An antibody directed at this site on the ribonuclease VapC faces a chemically mixed surface, where helices and their adjoining loops set charged and polar side chains close beside nonpolar ones. Covering such a surface strips water from both kinds of group, and the gain from burying one must be weighed against the cost of burying the other. All structures and binding outcomes described here are predictions, with no affinity measurements behind them.

The target sequence is: MTSGSALFDTNILIDLFSGRREAKQALEAWPPQNAISLITWMEVMVGAKKYHQEQRTRMALSTFNIINISQDIAERSVALRQEYKLKLPDAIILATAQLHRLELITRNTKDFAGIPGVVTPYELHPE

The starting antibody Fv is: VH: EVQLVQSGAEVKKPGSSVKVSCKASGYTFTKYVIHWVRQAPGQGLEWIGEIGNFDTEPNYNQKFKDRATLTVDKSTSTAYMELSSLRSEDTAVYYCARTEITKLGLTGMDIWGQGTLVTVSS VL: DIQMTQSPSSVSASVGDRVTITCKASQGIDRNLAWYQQKPGKSPKLLIYAADNLQSGVPSRFSDSGSGTDFTLTISSLQPEDFATYFCQQGHFSPYTFGGGTKVEIK

Backbone model:
Amino acid sequence: MTSGSALFDTNILIDLFSGRREAKQALEAWPPQNAISLITWMEVMVGAKKYHQEQRTRMALSTFNIINISQDIAERSVALRQEYKLKLPDAIILATAQLHRLELITRNTKDFAGIPGVVTPYELHPE
Amino acid sequence: EVQLVQSGAEVKKPGSSVKVSCKASGYTFTKYVIHWVRQAPGQGLEWIGEIGNFDTEPNYNQKFKDRATLTVDKSTSTAYMELSSLRSEDTAVYYCARTEITKLGLTGMDIWGQGTLVTVSS
Amino acid sequence: DIQMTQSPSSVSASVGDRVTITCKASQGIDRNLAWYQQKPGKSPKLLIYAADNLQSGVPSRFSDSGSGTDFTLTISSLQPEDFATYFCQQGHFSPYTFGGGTKVEIK
Repeated sequence: MTSGSALFDTNILIDLFSGRREAKQALEAWPPQNAISLITWMEVMVGAKKYHQEQRTRMALSTFNIINISQDIAERSVALRQEYKLKLPDAIILATAQLHRLELITRNTKDFAGIPGVVTPYELHPE
Repeated sequence: EVQLVQSGAEVKKPGSSVKVSCKASGYTFTKYVIHWVRQAPGQGLEWIGEIGNFDTEPNYNQKFKDRATLTVDKSTSTAYMELSSLRSEDTAVYYCARTEITKLGLTGMDIWGQGTLVTVSS
Repeated sequence: DIQMTQSPSSVSASVGDRVTITCKASQGIDRNLAWYQQKPGKSPKLLIYAADNLQSGVPSRFSDSGSGTDFTLTISSLQPEDFATYFCQQGHFSPYTFGGGTKVEIK
């Protein structure tokens, strides 16, 4: 199935919110509205609470299409975890992308290697 | 062209309130957070708070939370800052400034209003 | 609140000089730092955001290095229009706080 829209993994949003121009460019390469999984929302909000930025982070996250975890996504996540040995959050994110016919945009080349519909738009090097 | 145009200078008595406006033009108003920052004469800059999307509460510096109110009128692309219970130490130039809403943790305020001098004197 | 300590508070320099200004955060702020230039009677002007991103229209003689707690703004060859006050600002922890400023003035 061909997809013309994108779901952004947590690491892309972390990069965006940290001011990496590579992440901004990656989001701009895809038509609005950009999508994220509810898992990504949760992971970002855990950090925001730690830094007293909950309201500001909610403002930024509200610009995304936030996709909840349906029963269908949950069941596919179980299958993907077993098939690809993914950690459950990654499996949920991949399942969300597949069921909504979205390209998964991520920096995680290692865990998603060889999986169709996964795009890695840039790399960041450790210091 | 992108602009933030603020209301004119005000002279106020202690204990009163001031409401400063900041009218935005030349860009999509709802894609940006509006910050309010003040600068007392000859002093540094002090962040008061920010407001963005109408569905979320403003984010205030706790120092001002009991006295400052930030609002927006989407229909006129105008932000407002009201400061109550004014004191002489509130004498400052008050600026509005914008930041792209997705630039969390980044506070790069790329466009600033011209500033509004608020003088509080007896 | 995060304290942002700028040094020096002022520097006297000549056109062509290399000027460095430091900004130290009381806690780690990752790359969440911006630099502003302010001339008397004017609004601040953004120079650098996200620690190392030069704002559009800002000359390449302005640069930043650092991450975490220690940041340095460098003006590689000071020009007449660069005599101003410079502020850093962190955006990692609310409330967002500014450094005390560094005035760059003619020697």

Residues are numbered sequentially along each chain, without an antibody numbering scheme. Binder residues are marked heavy or light, and all others belong to the target. Each design is compared with the parent sequence, the best obtained up to that point.

If heavy L104E is tested, it should come out about level with the parent sequence. The leucine, in CDR-H3, lies against target F17, R56, T57 and A60, whereas the glutamate settles beside L16 and forms a salt bridge with K24. Heavy E100 meanwhile loses its own bridge to K24, so one ion pair may simply replace another. The substitution is not retained.

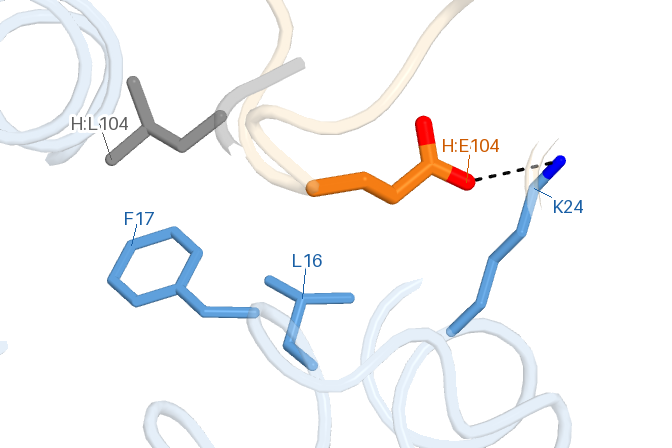
Heavy L104E is shown with the old binder laid onto the new pose, the old side chain gray, the new one orange, and target L16, F17 and K24 blue. Each close-up shows one of several predicted models, with close polar atoms joined by dashes; the text follows the consensus of the predictions, so the two can differ.

The light G91D variant's predicted grip on the target is far tighter than before. Glycine and aspartate at this CDR-L3 position make the same backbone hydrogen bond to Q53, so the local contacts do not explain the gain. Elsewhere, light D30 and light R31 acquire hydrogen bonds to S18, while CDR-H3 gives up some contacts. Replacing a flexible glycine may steady the light-chain loops. This design becomes the parent sequence.

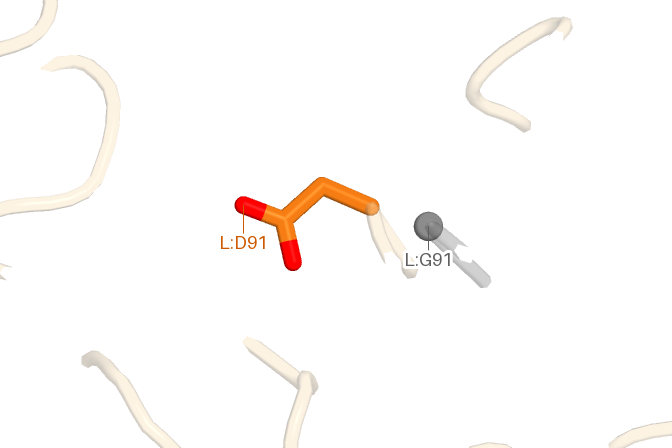
Light G91D is shown with no target residue near enough to be drawn.

For heavy N53L/L104D, the prediction is much poorer binding. Heavy position 53 has no persistent target contact in either form. Heavy residue 104 leaves R56 and hydrogen-bonds to the backbone of E28, which brings its carboxylate close to another negative charge, and light Y96 loses its hydrogen bond to Q53. Repulsion is a plausible cause, although the effects of the two substitutions cannot be separated. Neither is kept.

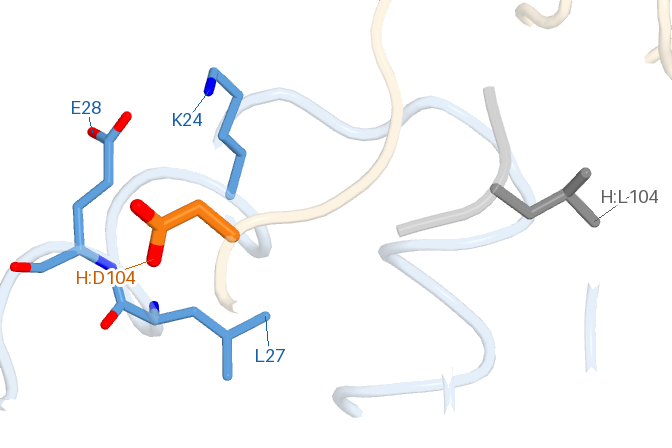
Heavy L104D is shown with target K24, L27 and E28, the old binder laid onto the new pose.

Light F93Y is expected to bind about as well as the parent sequence. Both rings rest against Y51, and the added hydroxyl finds no hydrogen-bonding partner on the target. A salt bridge between light R31 and E127 disappears without evident cost. The parent sequence stands.

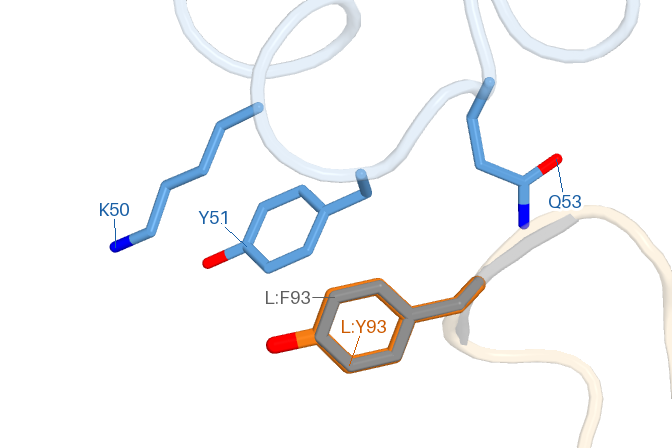
Light F93Y is shown with target K50, Y51 and Q53.

The modelled hold of light D30G/R31Y is looser than that of the parent sequence. In CDR-L1, the glycine gives up the aspartate's hydrogen bond to S18 and only grazes the target. The tyrosine bonds to the backbones of L16 and G19, in place of the arginine's links to S18 and E127. The pose shifts, and light N32 loses its contacts with F17, S18 and G19. Disruption of this network probably outweighs the new contacts, and the pair is set aside.

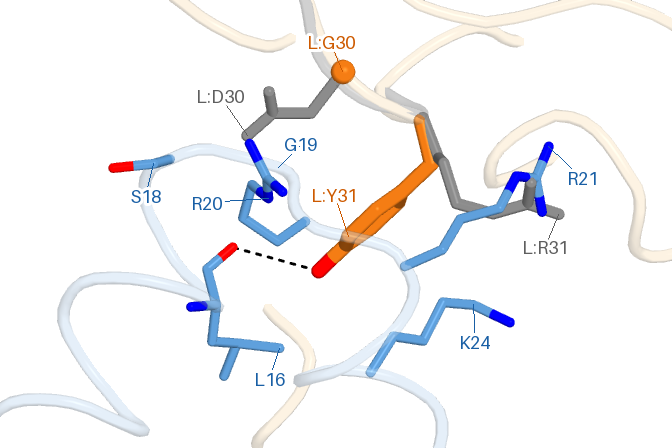
Light D30G/R31Y is shown with target L16, S18, G19, R20, R21 and K24, the old binder laid onto the new pose.

The computed result of heavy E50K/I101D is much weaker binding. In the parent sequence, heavy E50 forms a salt bridge with R56 and heavy I101 lies against M59. The variant cannot be placed reliably on the target, so its contacts are unknown. A lysine facing an arginine and a carboxylate against a methionine could each be unfavorable, and neither substitution is carried forward.

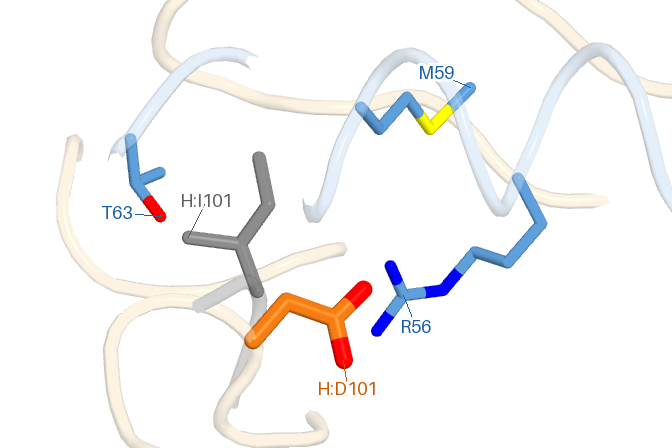
Heavy I101D is shown with target R56, M59 and T63, the variant laid onto the earlier design's pose.

In a test, light H92T should fall behind the parent sequence. Threonine preserves both the histidine's contact with Y51 and its backbone hydrogen bond to Q53, leaving no clear local explanation. The cost may be indirect, since light D30 loses its hydrogen bond to S18 and light R31 its bridge to E127, although heavy I101 gains contact with T63. Histidine is retained.

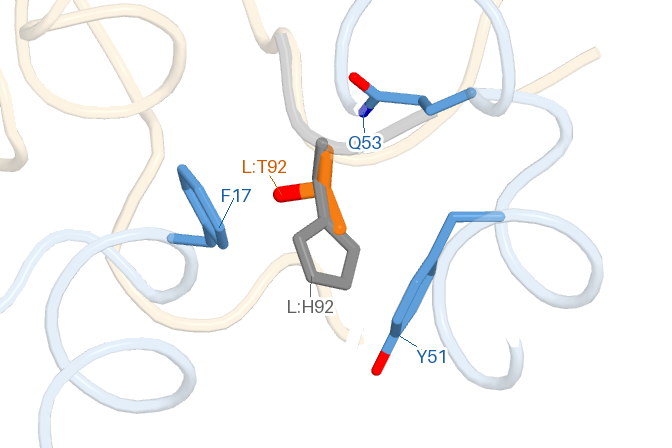
Light H92T is shown with target F17, Y51 and Q53.

The heavy I101F/light D91I variant is predicted to hold the target far more loosely. The phenylalanine meets A60 where isoleucine met M59, and light I91 merely brushes Q53 and R56, without the former backbone bond to Q53. Hydrogen bonds from light N32 to G19, light S94 to Y51 and light Y96 to Q53 also vanish. This broad loss of polar contacts may explain the result, but it cannot be assigned to either substitution alone. Both are discarded.

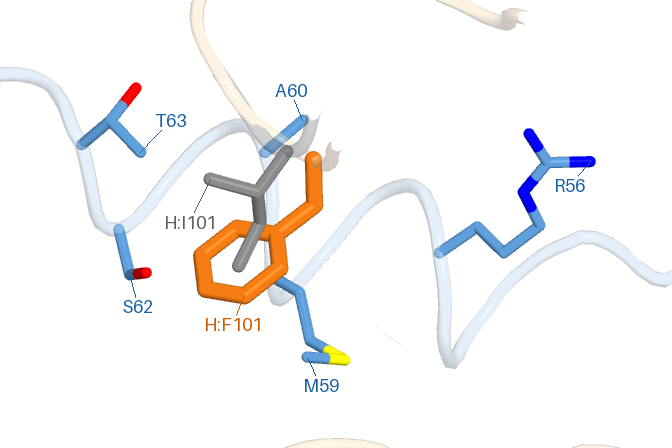
Heavy I101F is shown with target R56, M59, A60, S62 and T63.

For heavy L106F, the prediction is improved binding. The leucine contacts L16 and K24, whereas the phenylalanine lies against F17, R56 and A60. An aromatic ring plausibly suits this patch, which offers another ring, a methyl group and the long flank of an arginine. Heavy L104 now meets K24 and L27, and the backbone of heavy P58 bonds to Q55, although some CDR-L1 contacts lapse. The design becomes the parent sequence.

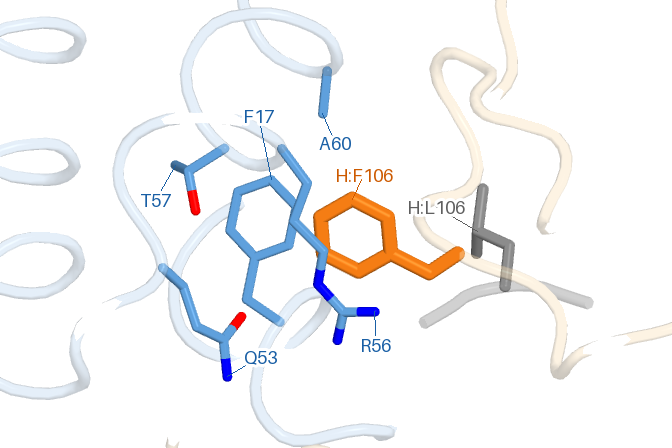
Heavy L106F is shown with target F17, Q53, R56, T57 and A60, the old binder laid onto the new pose.

If heavy T99E/light F93S is tested, it should come out ahead of the parent sequence. The threonine has no lasting target contact, but the glutamate forms a salt bridge with R56, while the serine still touches Y51 as the phenylalanine did. Light S94 gains a hydrogen bond to the H52 backbone, and light D91 loses its bond to Q53. The new ion pair is an attractive explanation, though no design isolates it. Both substitutions are carried forward.

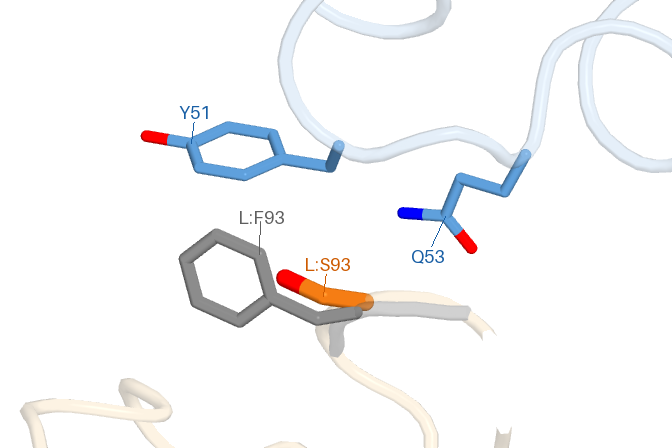
Light F93S is shown with target Y51 and Q53.

The computed grip of heavy F106E is far looser than before. The glutamate forms a salt bridge with R56 but abandons the ring's contacts with F17 and A60. R56 also gains heavy H35 and heavy E50 as partners, while losing its packing and backbone hydrogen bond with light D91. Further charge pairing apparently cannot repay the lost nonpolar contact and the cost of desolvating a carboxylate. Phenylalanine stays.

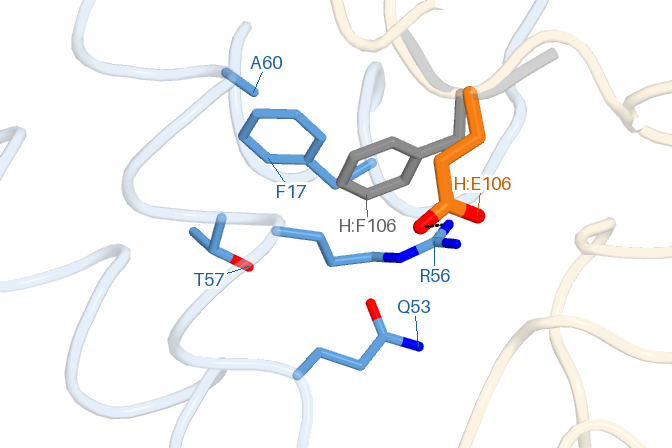
Heavy F106E is shown with target F17, Q53, R56, T57 and A60.

The net effect of heavy Y32F is essentially unchanged predicted binding. Either ring at this CDR-H1 position makes only glancing contact with M59, which suggests that the hydroxyl contributes little to the interface. The parent sequence is kept.

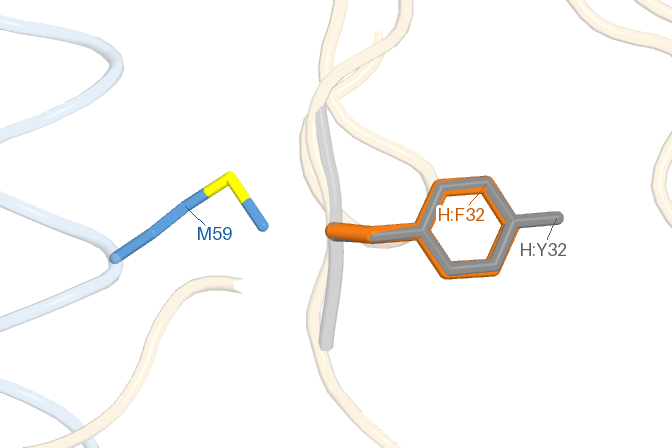
Heavy Y32F is shown with target M59.

Light R31F is expected to rank alongside the parent sequence. Phenylalanine keeps the main-chain hydrogen bond with S18 and the packing against G19 and R20, and it removes a positive charge from beside R20. That relief brings no evident benefit, and heavy V33 loses contact with M59. The useful interactions here seem not to require arginine, but the substitution is not adopted.

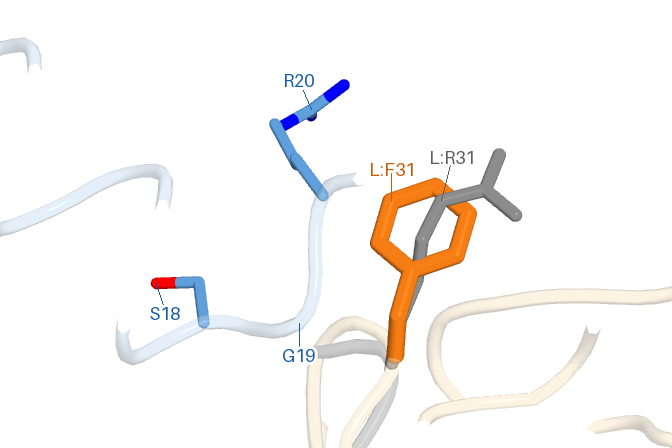
Light R31F is shown with target S18, G19 and R20.

The light Y96H variant's modelled hold is neither appreciably tighter nor looser. Histidine preserves the tyrosine's hydrogen bond to Q53 and leans on that residue instead of R56. Light D91 regains its backbone bond to Q53 as light S94 loses its bond to H52, so the changes may roughly cancel. Tyrosine remains in place.

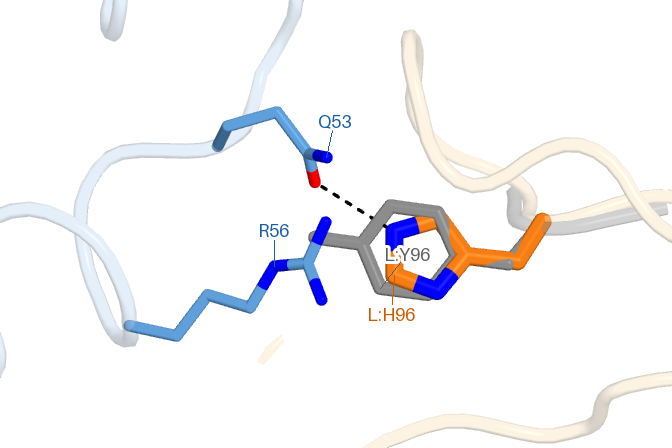
Light Y96H is shown with target Q53 and R56.

For light N32D/S94F, the calculations indicate much poorer binding. In the parent sequence, light N32 hydrogen-bonds to the backbone of F17, and light S94 to the backbones of Y51 and H52. No dependable structure of the variant complex emerges, so any explanation is tentative. Aspartate lacks the amide's hydrogen-bond donor, and phenylalanine replaces a small hydroxyl with a bulky ring. Either could be responsible, and the pair is rejected.

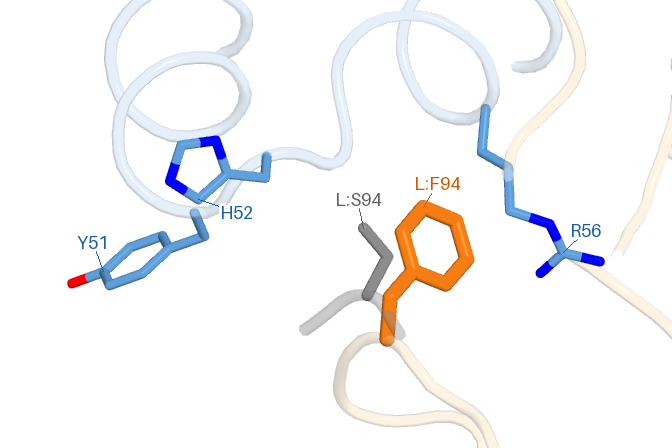
Light S94F is shown with target Y51, H52 and R56.

If tested, heavy Y32V should prove about equal to the parent sequence. Valine, like tyrosine, scarcely reaches M59. Together with heavy Y32F, this suggests that neither the hydroxyl nor the ring matters much at this peripheral position. The parent sequence is unchanged.

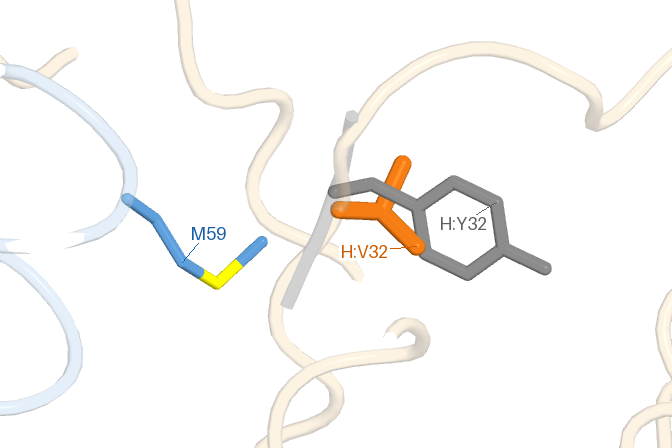
Heavy Y32V is shown with target M59.

The best design overall combines heavy T99E/L106F with light G91D/F93S and is predicted to bind far better than the starting Fv. Its sequence is: VH: EVQLVQSGAEVKKPGSSVKVSCKASGYTFTKYVIHWVRQAPGQGLEWIGEIGNFDTEPNYNQKFKDRATLTVDKSTSTAYMELSSLRSEDTAVYYCAREEITKLGFTGMDIWGQGTLVTVSS VL: DIQMTQSPSSVSASVGDRVTITCKASQGIDRNLAWYQQKPGKSPKLLIYAADNLQSGVPSRFSDSGSGTDFTLTISSLQPEDFATYFCQQDHSSPYTFGGGTKVEIK

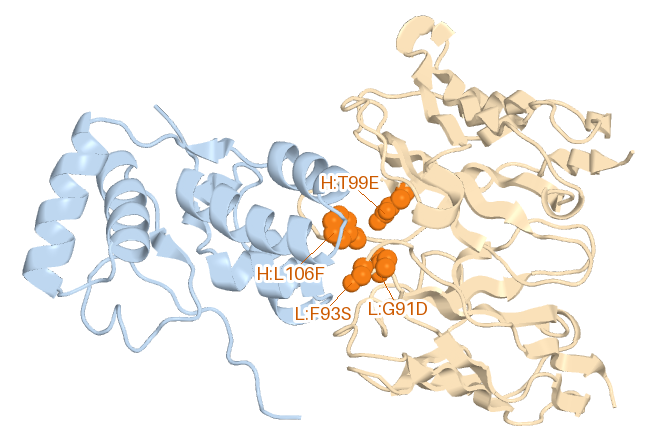
The whole final complex is shown with the target pale blue, the binder pale orange, and the side chains that differ from the start as orange spheres.

Taken together, the predictions favor a binder that surrounds R56 with both charge and nonpolar surface. In the best design, the acidic side chains of heavy E99 and light D91 form salt bridges with this arginine, while an aromatic ring at heavy 106 covers F17, R56 and A60. An aliphatic side chain at heavy 101 extends the nonpolar contact to M59. The light chain supplies much of the hydrogen bonding, with light D30, the light R31 backbone and light N32 engaging F17 and S18, and light H92, light S94 and light Y96 engaging the stretch from Y51 to Q53. The favored designs keep small polar residues at light 30, 32 and 94, histidine at light 92, and a hydrogen-bonding ring at light 96.

Heavy 32 and light 93 appear more permissive, and light 31 accepts phenylalanine. The predictions argue against glutamate in place of the ring at heavy 106, and against glycine at light 91. Less certainly, because the evidence comes from paired substitutions, they also disfavor an acid beside E28 or M59, a base at heavy 50, and changes that strip the light chain of its hydrogen bonds to the target.